# Side-chain swaps in a minibinder against a bacterial nucleotidyl transferase domain

The target was a bacterial polymerase nucleotidyl transferase domain-containing protein.

Target sequence: MLTSFTQGEKMKKTLKQNVLAKLHALKPELAARYRVKGMELFGSVSRDEQHGKSDIDLLVEFSENADMFDLVGLGLFLEERLHRKVDVIPKKALRAELQSAVLAEAIVV

Starting binder: SREEYKRIAREEFKKGKPDPKMVERFKRALRRILKHGGIDYIFKLIKNDPDSMTYTVKILSQLYGDLTPEQREKLKKFIKENVSEEDRKKLN

The two are predicted to dock like this:
Amino acid sequence: MLTSFTQGEKMKKTLKQNVLAKLHALKPELAARYRVKGMELFGSVSRDEQHGKSDIDLLVEFSENADMFDLVGLGLFLEERLHRKVDVIPKKALRAELQSAVLAEAIVV
Amino acid sequence: SREEYKRIAREEFKKGKPDPKMVERFKRALRRILKHGGIDYIFKLIKNDPDSMTYTVKILSQLYGDLTPEQREKLKKFIKENVSEEDRKKLN
């Protein structure tokens, strides 16, 4: 009797969970094609505070040989795959006064 | 393909006459970095890459109204220190 109440429920995936799953699946292609070493989700989606079509905020660690075209190309590619605007912020570009707050909410992909 | 787009864009920027749609996408990416980060990272990416330096500086100059006073001063200093007089002619 006790187990029957817990087995019948299904949980809806949040926007955060869906975005993380898609990004995780893309990791090999992003590393190979856009010199991505790592990604972290932050901002309103990471906090489950999104409204409407909130932008996806992504901290990206690039390899040392990345250039501006890797950055531009990554943003365009992710917007096509996620069907939402994506703000790509190089992790090393994040302003010092924002680092603590942003990294505290960041979720590793 | 997306890979050809990246290669074609680089070649167009080297010529100094990139497709306007590519320019707008480049502007959007720069605006995002400026909003959350700093202009110094952009300078780091382009300082040792002459193919991208002159054109990225041109686009940053086109975004001048979006720059803070501090960012404007950094851009002026970067141009003075890193962009040759010959390359500065390509900015206009």
């Amino acid at each position: 009797m006790l187990t029957s109440f817990t087995q019948g429920e299904k949980m809806k995936k949040t926007l955060k969970q869906n975005v993380l799953a898609k990004l995780h699946a893309l990791k090999p292609e992003l590393a190979a094609r856009y010199r991505v070493k790592g990604m972290e989700l932050f901002g309103s989606v990471s906090r489950d505070e999104q409204h409407g079509k909130s932008d996806i905020d992504l901290l990206v660690e690039f390899s040392e040989n990345a250039d501006m075209f890797d950055l531009v190309g990554l943003g365009l590619f992710l917007e096509e795959r996620l069907h939402r605007k994506v703000d790509v912020i190089p992790k090393k570009a994040l302003r010092a006064e924002l680092q603590s707050a942003v990294l505290a909410e960041a979720i590793v992909v | 393909s997306r890979e050809e787009y990246k290669r074609i864009a680089r070649e167009e920027f080297k010529k100094g006459k990139p497709d306007p749609k590519m320019v707008e996408r480049f502007k959007r990416a720069l605006r995002r970095i400026l909003k959350h980060g700093g202009i110094d990272y952009i300078f780091k990416l382009i300082k040792n890459d002459p193919d991208s330096m002159t054109y990225t500086v041109k686009i940053l100059s086109q975004l001048y109204g979006d720059l803070t006073p501090e960012q404007r001063e950094k851009l002026k200093k970067f141009i003075k220190e890193n962009v040759s007089e010959e390359d500065r002619k390509k900015l206009n």

All structures and outcomes below were predicted by computation, and no affinity was measured.

## Step 1: G37W

Binder G37, in the loop after helix 2, lay just within reach of target A93, L94 and R95. The predicted binding outcome for G37W, compared with the starting sequence, was a large loss. Tryptophan pressed against target I89, A93 and L94 and made a backbone hydrogen bond to R95, but probably crowded the loop.

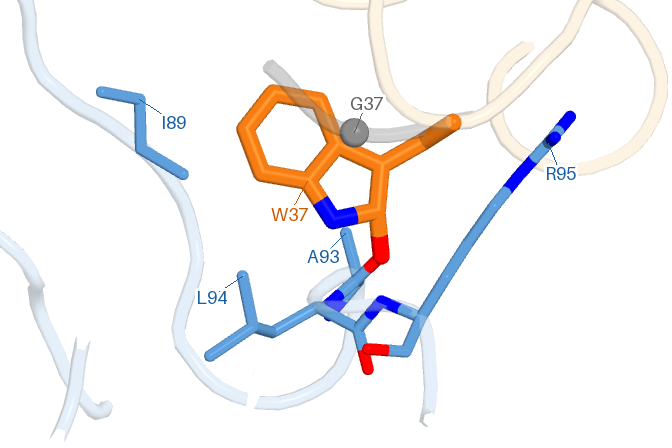
G37W, with the old residue in gray, the new in orange, and target I89, A93, L94 and R95 in blue. Dashes in these pictures mark polar contacts in a single prediction; the discussion ignores those that don't recur across predictions.

## Step 2: G37Y

Tyrosine next replaced the same glycine beside target A93. Taken alone, G37Y was predicted to bind far less tightly than the starting sequence. The variant could not be placed reliably on the target, so no contacts were available to explain the result.

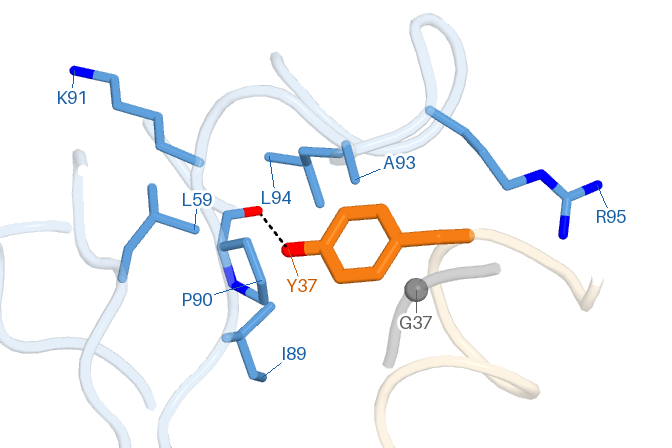
G37Y among target I89, P90, A93, L94 and R95.

## Step 3: R25A

Binder R25, in helix 2, rested against target L76. With R25A, the binder was predicted to grip the target better. Alanine kept the L76 contact, while binder H36 exchanged target F42 for L94 and L98. A small nonpolar group may have suited the leucine better than a long, charged one. This variant became the parent sequence, the basis for further swaps.

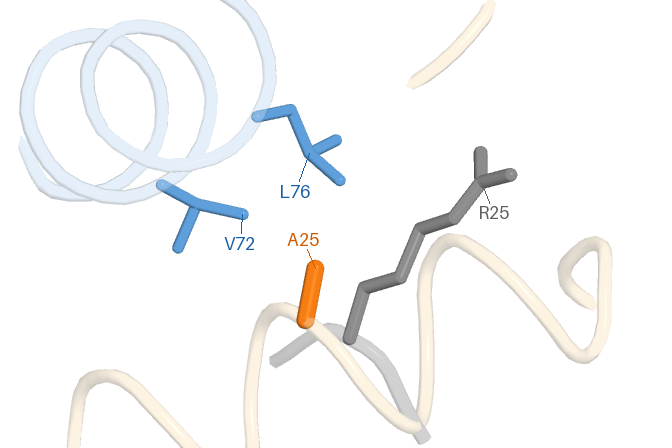
R25A beside target V72 and L76.

## Step 4: Y5H

In the parent sequence, Y5 of helix 1 lay against target G73. Here Y5H kept predicted binding steady and was not retained. Histidine found no lasting partner, although binder K21 and A29 gained contacts with target L76 and L71, respectively. The tyrosine had apparently contributed little.

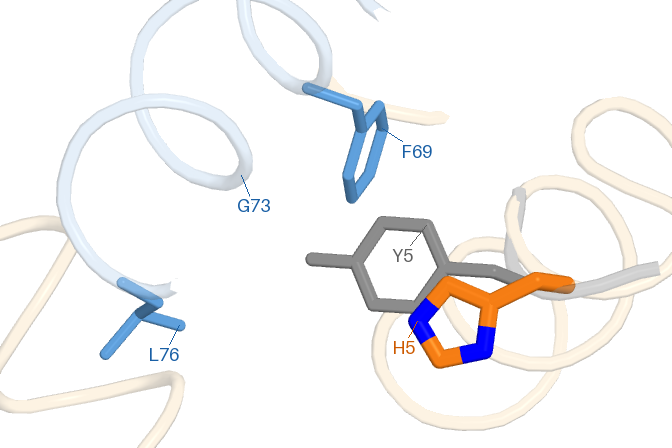
Y5H near target F69, G73 and L76.

## Step 5: G37D

Binder G37 now only grazed target A93 and R95. Against the parent sequence, the computed outcome for G37D was a wash, and glycine stayed. Aspartate sat near the like charge of target E97, yet was tolerated, perhaps because it was small and polar enough to avoid crowding.

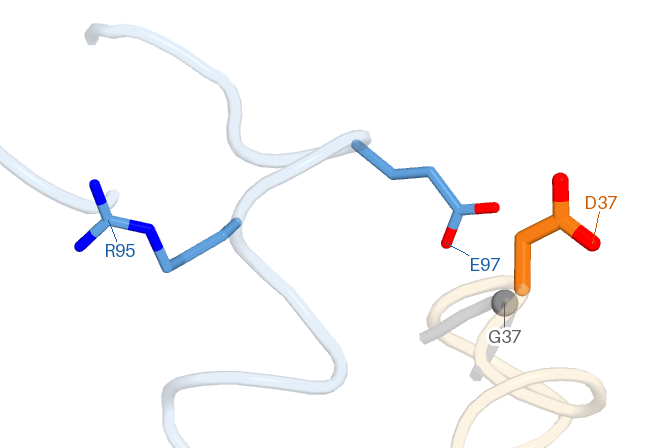
G37D near target R95 and E97.

## Step 6: Y5L

Leucine replaced binder Y5 at its contact with target G73. On its own, Y5L was expected to bind about as tightly as the parent sequence, and it was set aside. Leucine reached target F69 while binder R10 lost its hold on that ring, an exchange that may have roughly balanced.

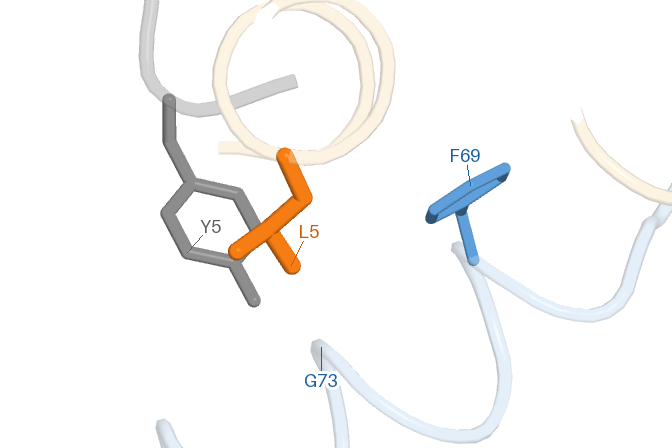
Y5L near target F69 and G73, with the old binder overlaid on the new pose.

## Step 7: F13Y

Binder F13, in helix 1, touched target F69. With F13Y, the modelled grip was about the same, and phenylalanine stayed. Tyrosine made no persistent contact, and binder R10 again slipped off F69, suggesting that neither contact with the ring was essential.

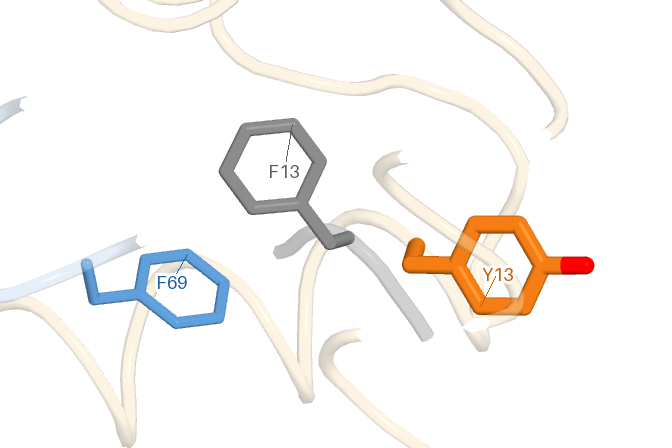
F13Y beside target F69.

## Step 8: I33V

Binder I33, in helix 2, packed against target L71 and P90. Here I33V raised predicted binding and joined R25A in the parent sequence. Valine kept only the P90 contact, while binder I46 reached target M68. Trimming one carbon may have let the neighboring surfaces settle together.

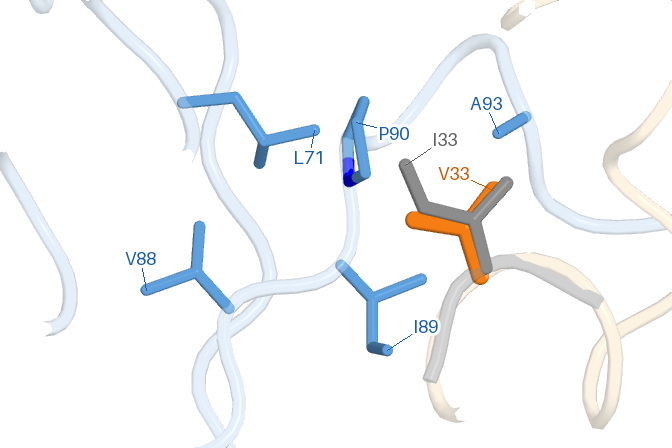
I33V among target L71, V88, I89, P90 and A93.

## Step 9: L45P

Binder L45, in helix 3, nestled among target A66, D67, M68 and L71. Relative to the parent sequence, the predicted outcome for L45P was a large loss. Proline merely brushed A66, and the salt bridge from binder K44 to target E64 disappeared. Proline probably both vacated the site and disturbed the helix, since it lacks a backbone hydrogen bond donor.

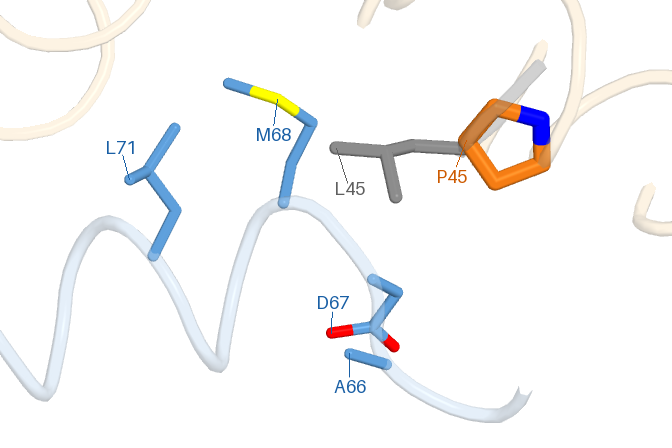
L45P facing target A66, D67, M68 and L71.

## Step 10: Y41E

Binder Y41, also in helix 3, lay across target P90, K92 and A93. By itself, Y41E was expected to bind less tightly than the parent sequence. Glutamate touched only A93 and formed no salt bridge with K92. This surface seemed to favor a broad ring over a complementary charge.

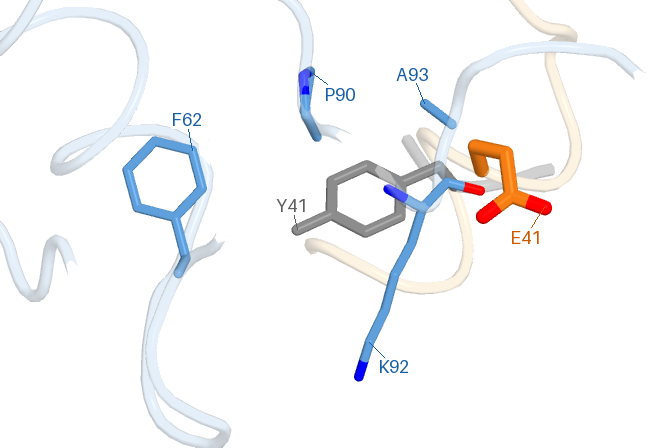
Y41E near target F62, P90, K92 and A93.

## Step 11: H36D

Binder H36, at the end of helix 2, touched target I89, L94 and L98 and shared a backbone hydrogen bond with R95. With H36D, the binder was predicted to grip about equally well, so histidine stayed. Aspartate kept the L98 contact and the backbone bond, while a new salt bridge between binder R28 and target D55 may have offset the lost packing.

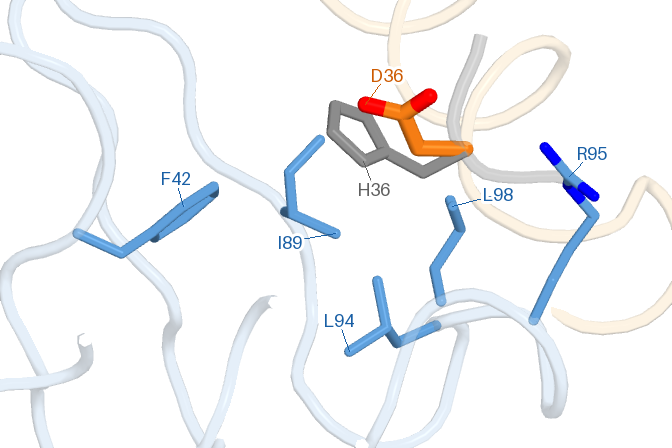
H36D among target I89, L94, R95 and L98.

## Step 12: L45N

Asparagine replaced binder L45 amid target A66, D67, M68 and L71. Here L45N lowered predicted binding sharply. Of those contacts only M68 remained, and binder K44 lost its bridge to target E64. Although near leucine in size, the polar amide was probably a poor match for methionine and leucine neighbors.

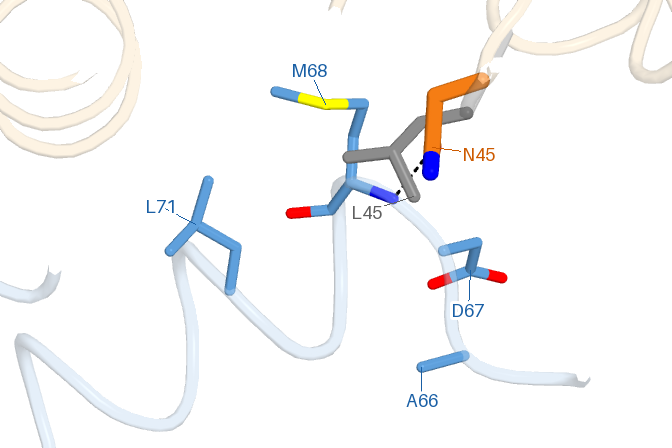
L45N facing target A66, D67, M68 and L71.

## Step 13: S52R

Binder S52, in helix 4, touched target F69. The computed outcome for S52R was a wash, leaving the parent sequence unchanged. Arginine also touched F69, and its charge found no partner. Elsewhere, binder N48 gained target D67 as binder I46 lost target M68, possibly an even trade.

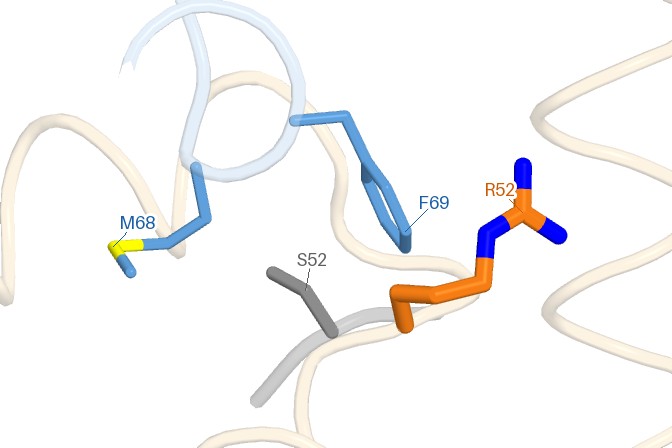
S52R beside target M68 and F69.

## Step 14: L45S

Serine took the place of binder L45 against target A66, D67, M68 and L71. Taken alone, L45S was predicted to bind less tightly than the parent sequence. Serine reached only M68, and the bridge from binder K44 to target E64 broke again. Lost nonpolar packing was the likely cause, though the contacts did not explain why serine cost less than asparagine.

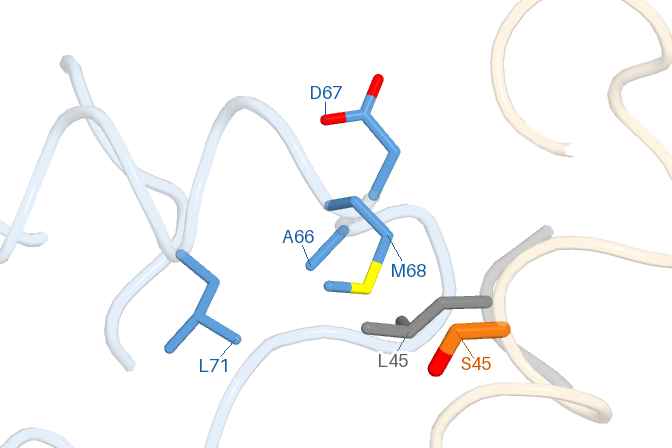
L45S facing target A66, D67, M68 and L71.

## Step 15: G37L

Binder G37 still made only glancing contact with target A93 and R95. With G37L, the modelled grip was far worse. Leucine met target I89, P90 and A93, but binder V33 lost P90 and binder H36 lost target L94 and L98. The added bulk apparently displaced its neighbors.

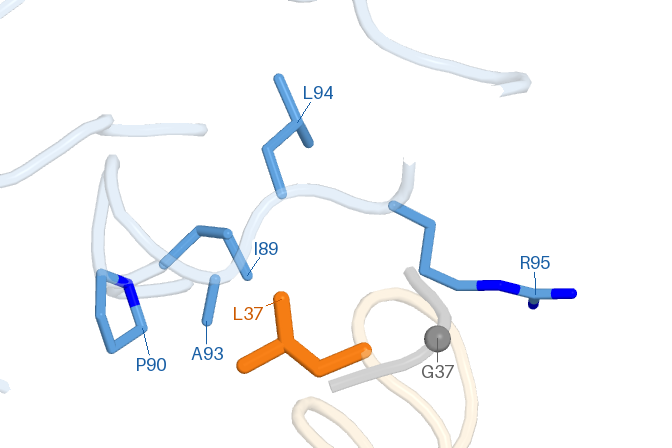
G37L among target I89, P90, A93, L94 and R95.

## Step 16: K6Q

Binder K6, in helix 1, formed salt bridges with target D67 and D70, touched F69 and lay near the positive R35. Here K6Q held predicted binding level and was not kept. Glutamine hydrogen-bonded to both aspartates, and relief from repulsion by R35 may have compensated for the lost bridges.

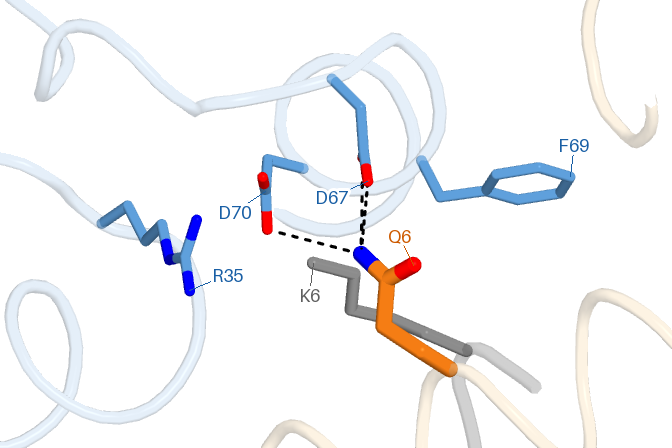
K6Q near target R35, D67, F69 and D70.

## Step 17: R32F

Binder R32, in helix 2, lay against target D87 and formed a salt bridge with it. The predicted outcome for R32F was neither gain nor loss, and the parent sequence stood. The ring spread over target F42, D57, D87, V88 and I89, but binder V33 lost target P90 and binder H36 lost target L94. These losses, with that of the bridge, perhaps cancelled the wider packing.

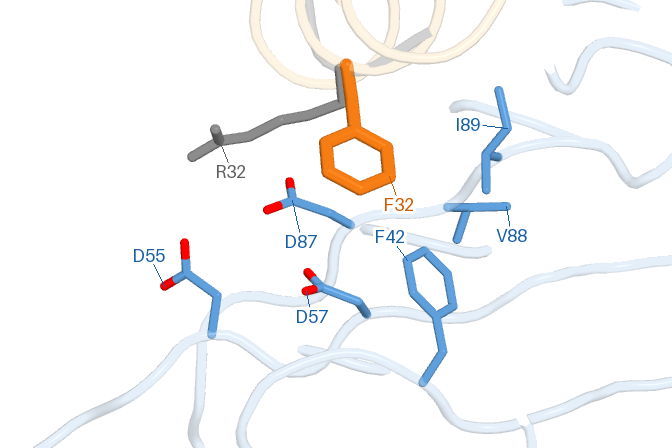
R32F among target F42, D57, D87, V88 and I89.

## Step 18: R2G

Binder R2, at the start of helix 1, leaned on target R33. Alone, R2G was expected to bind about as tightly as the parent sequence, and it was not adopted. Glycine only skimmed target Y34, but binder E3 and K6 took up contacts with R33, which may have compensated.

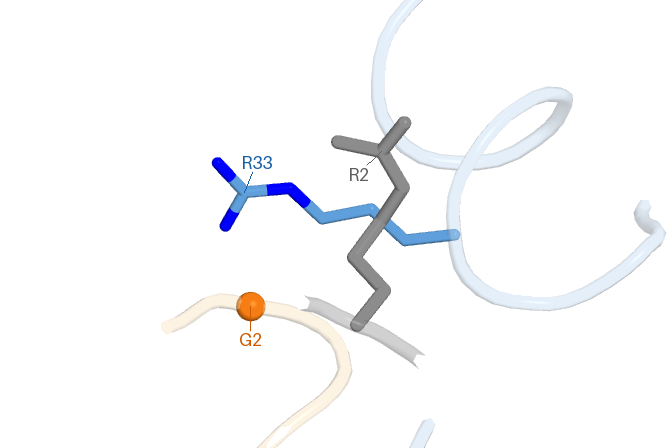
R2G near target R33, with the old binder overlaid on the new pose.

## Step 19: R32I

Isoleucine replaced binder R32, the salt-bridge partner of target D87. With R32I, the binder was predicted to grip better, and the swap was kept. Isoleucine packed against target D87 and I89, while binder N48 gained target D67 and binder I46 lost target M68. Unlike phenylalanine, it preserved the packing of binder V33 and H36, probably because it was more compact.

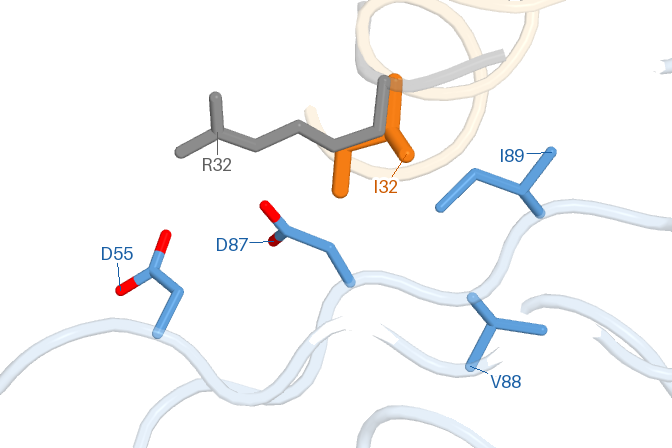
R32I near target D55, D87, V88 and I89.

## R25A, R32I and I33V together

The best design carried these three swaps, all in helix 2. Its interface was modelled with confidence, and its predicted binding was far better than that of the starting sequence.

Final binder: SREEYKRIAREEFKKGKPDPKMVEAFKRALRIVLKHGGIDYIFKLIKNDPDSMTYTVKILSQLYGDLTPEQREKLKKFIKENVSEEDRKKLN

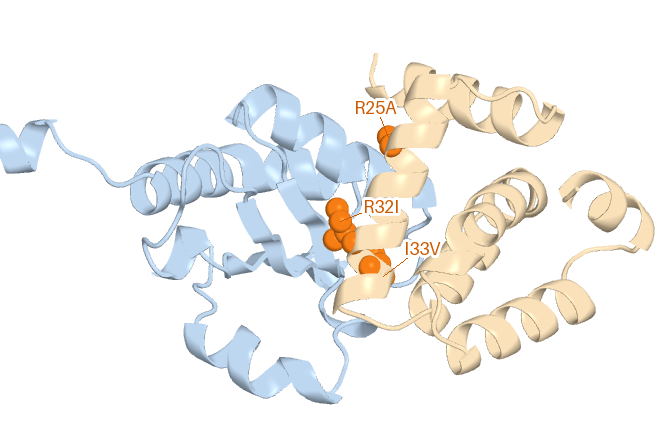
The final complex, with the target in pale blue, the binder in pale orange and the swapped side chains as orange spheres.

## What this target wants from a binder

The predictions favored keeping two anchors in binder helix 3: leucine at 45 against target M68 and L71, and tyrosine at 41 across target P90, K92 and A93. Along helix 2 they favored compact nonpolar side chains, with alanine at 25 against target L76, isoleucine at 32 against target I89 and valine at 33 against target P90. Binder F26 and L30 also covered target M68, but were never varied. Binder positions 2, 5, 6, 13, 36 and 52 tolerated the swaps tried without benefiting.

The predictions disfavored proline or small polar residues at binder position 45, glutamate at 41, and bulky side chains at 37, where glycine or aspartate sufficed. Overall, they favored side chains that fitted without displacing their neighbors over those that simply touched more of the target.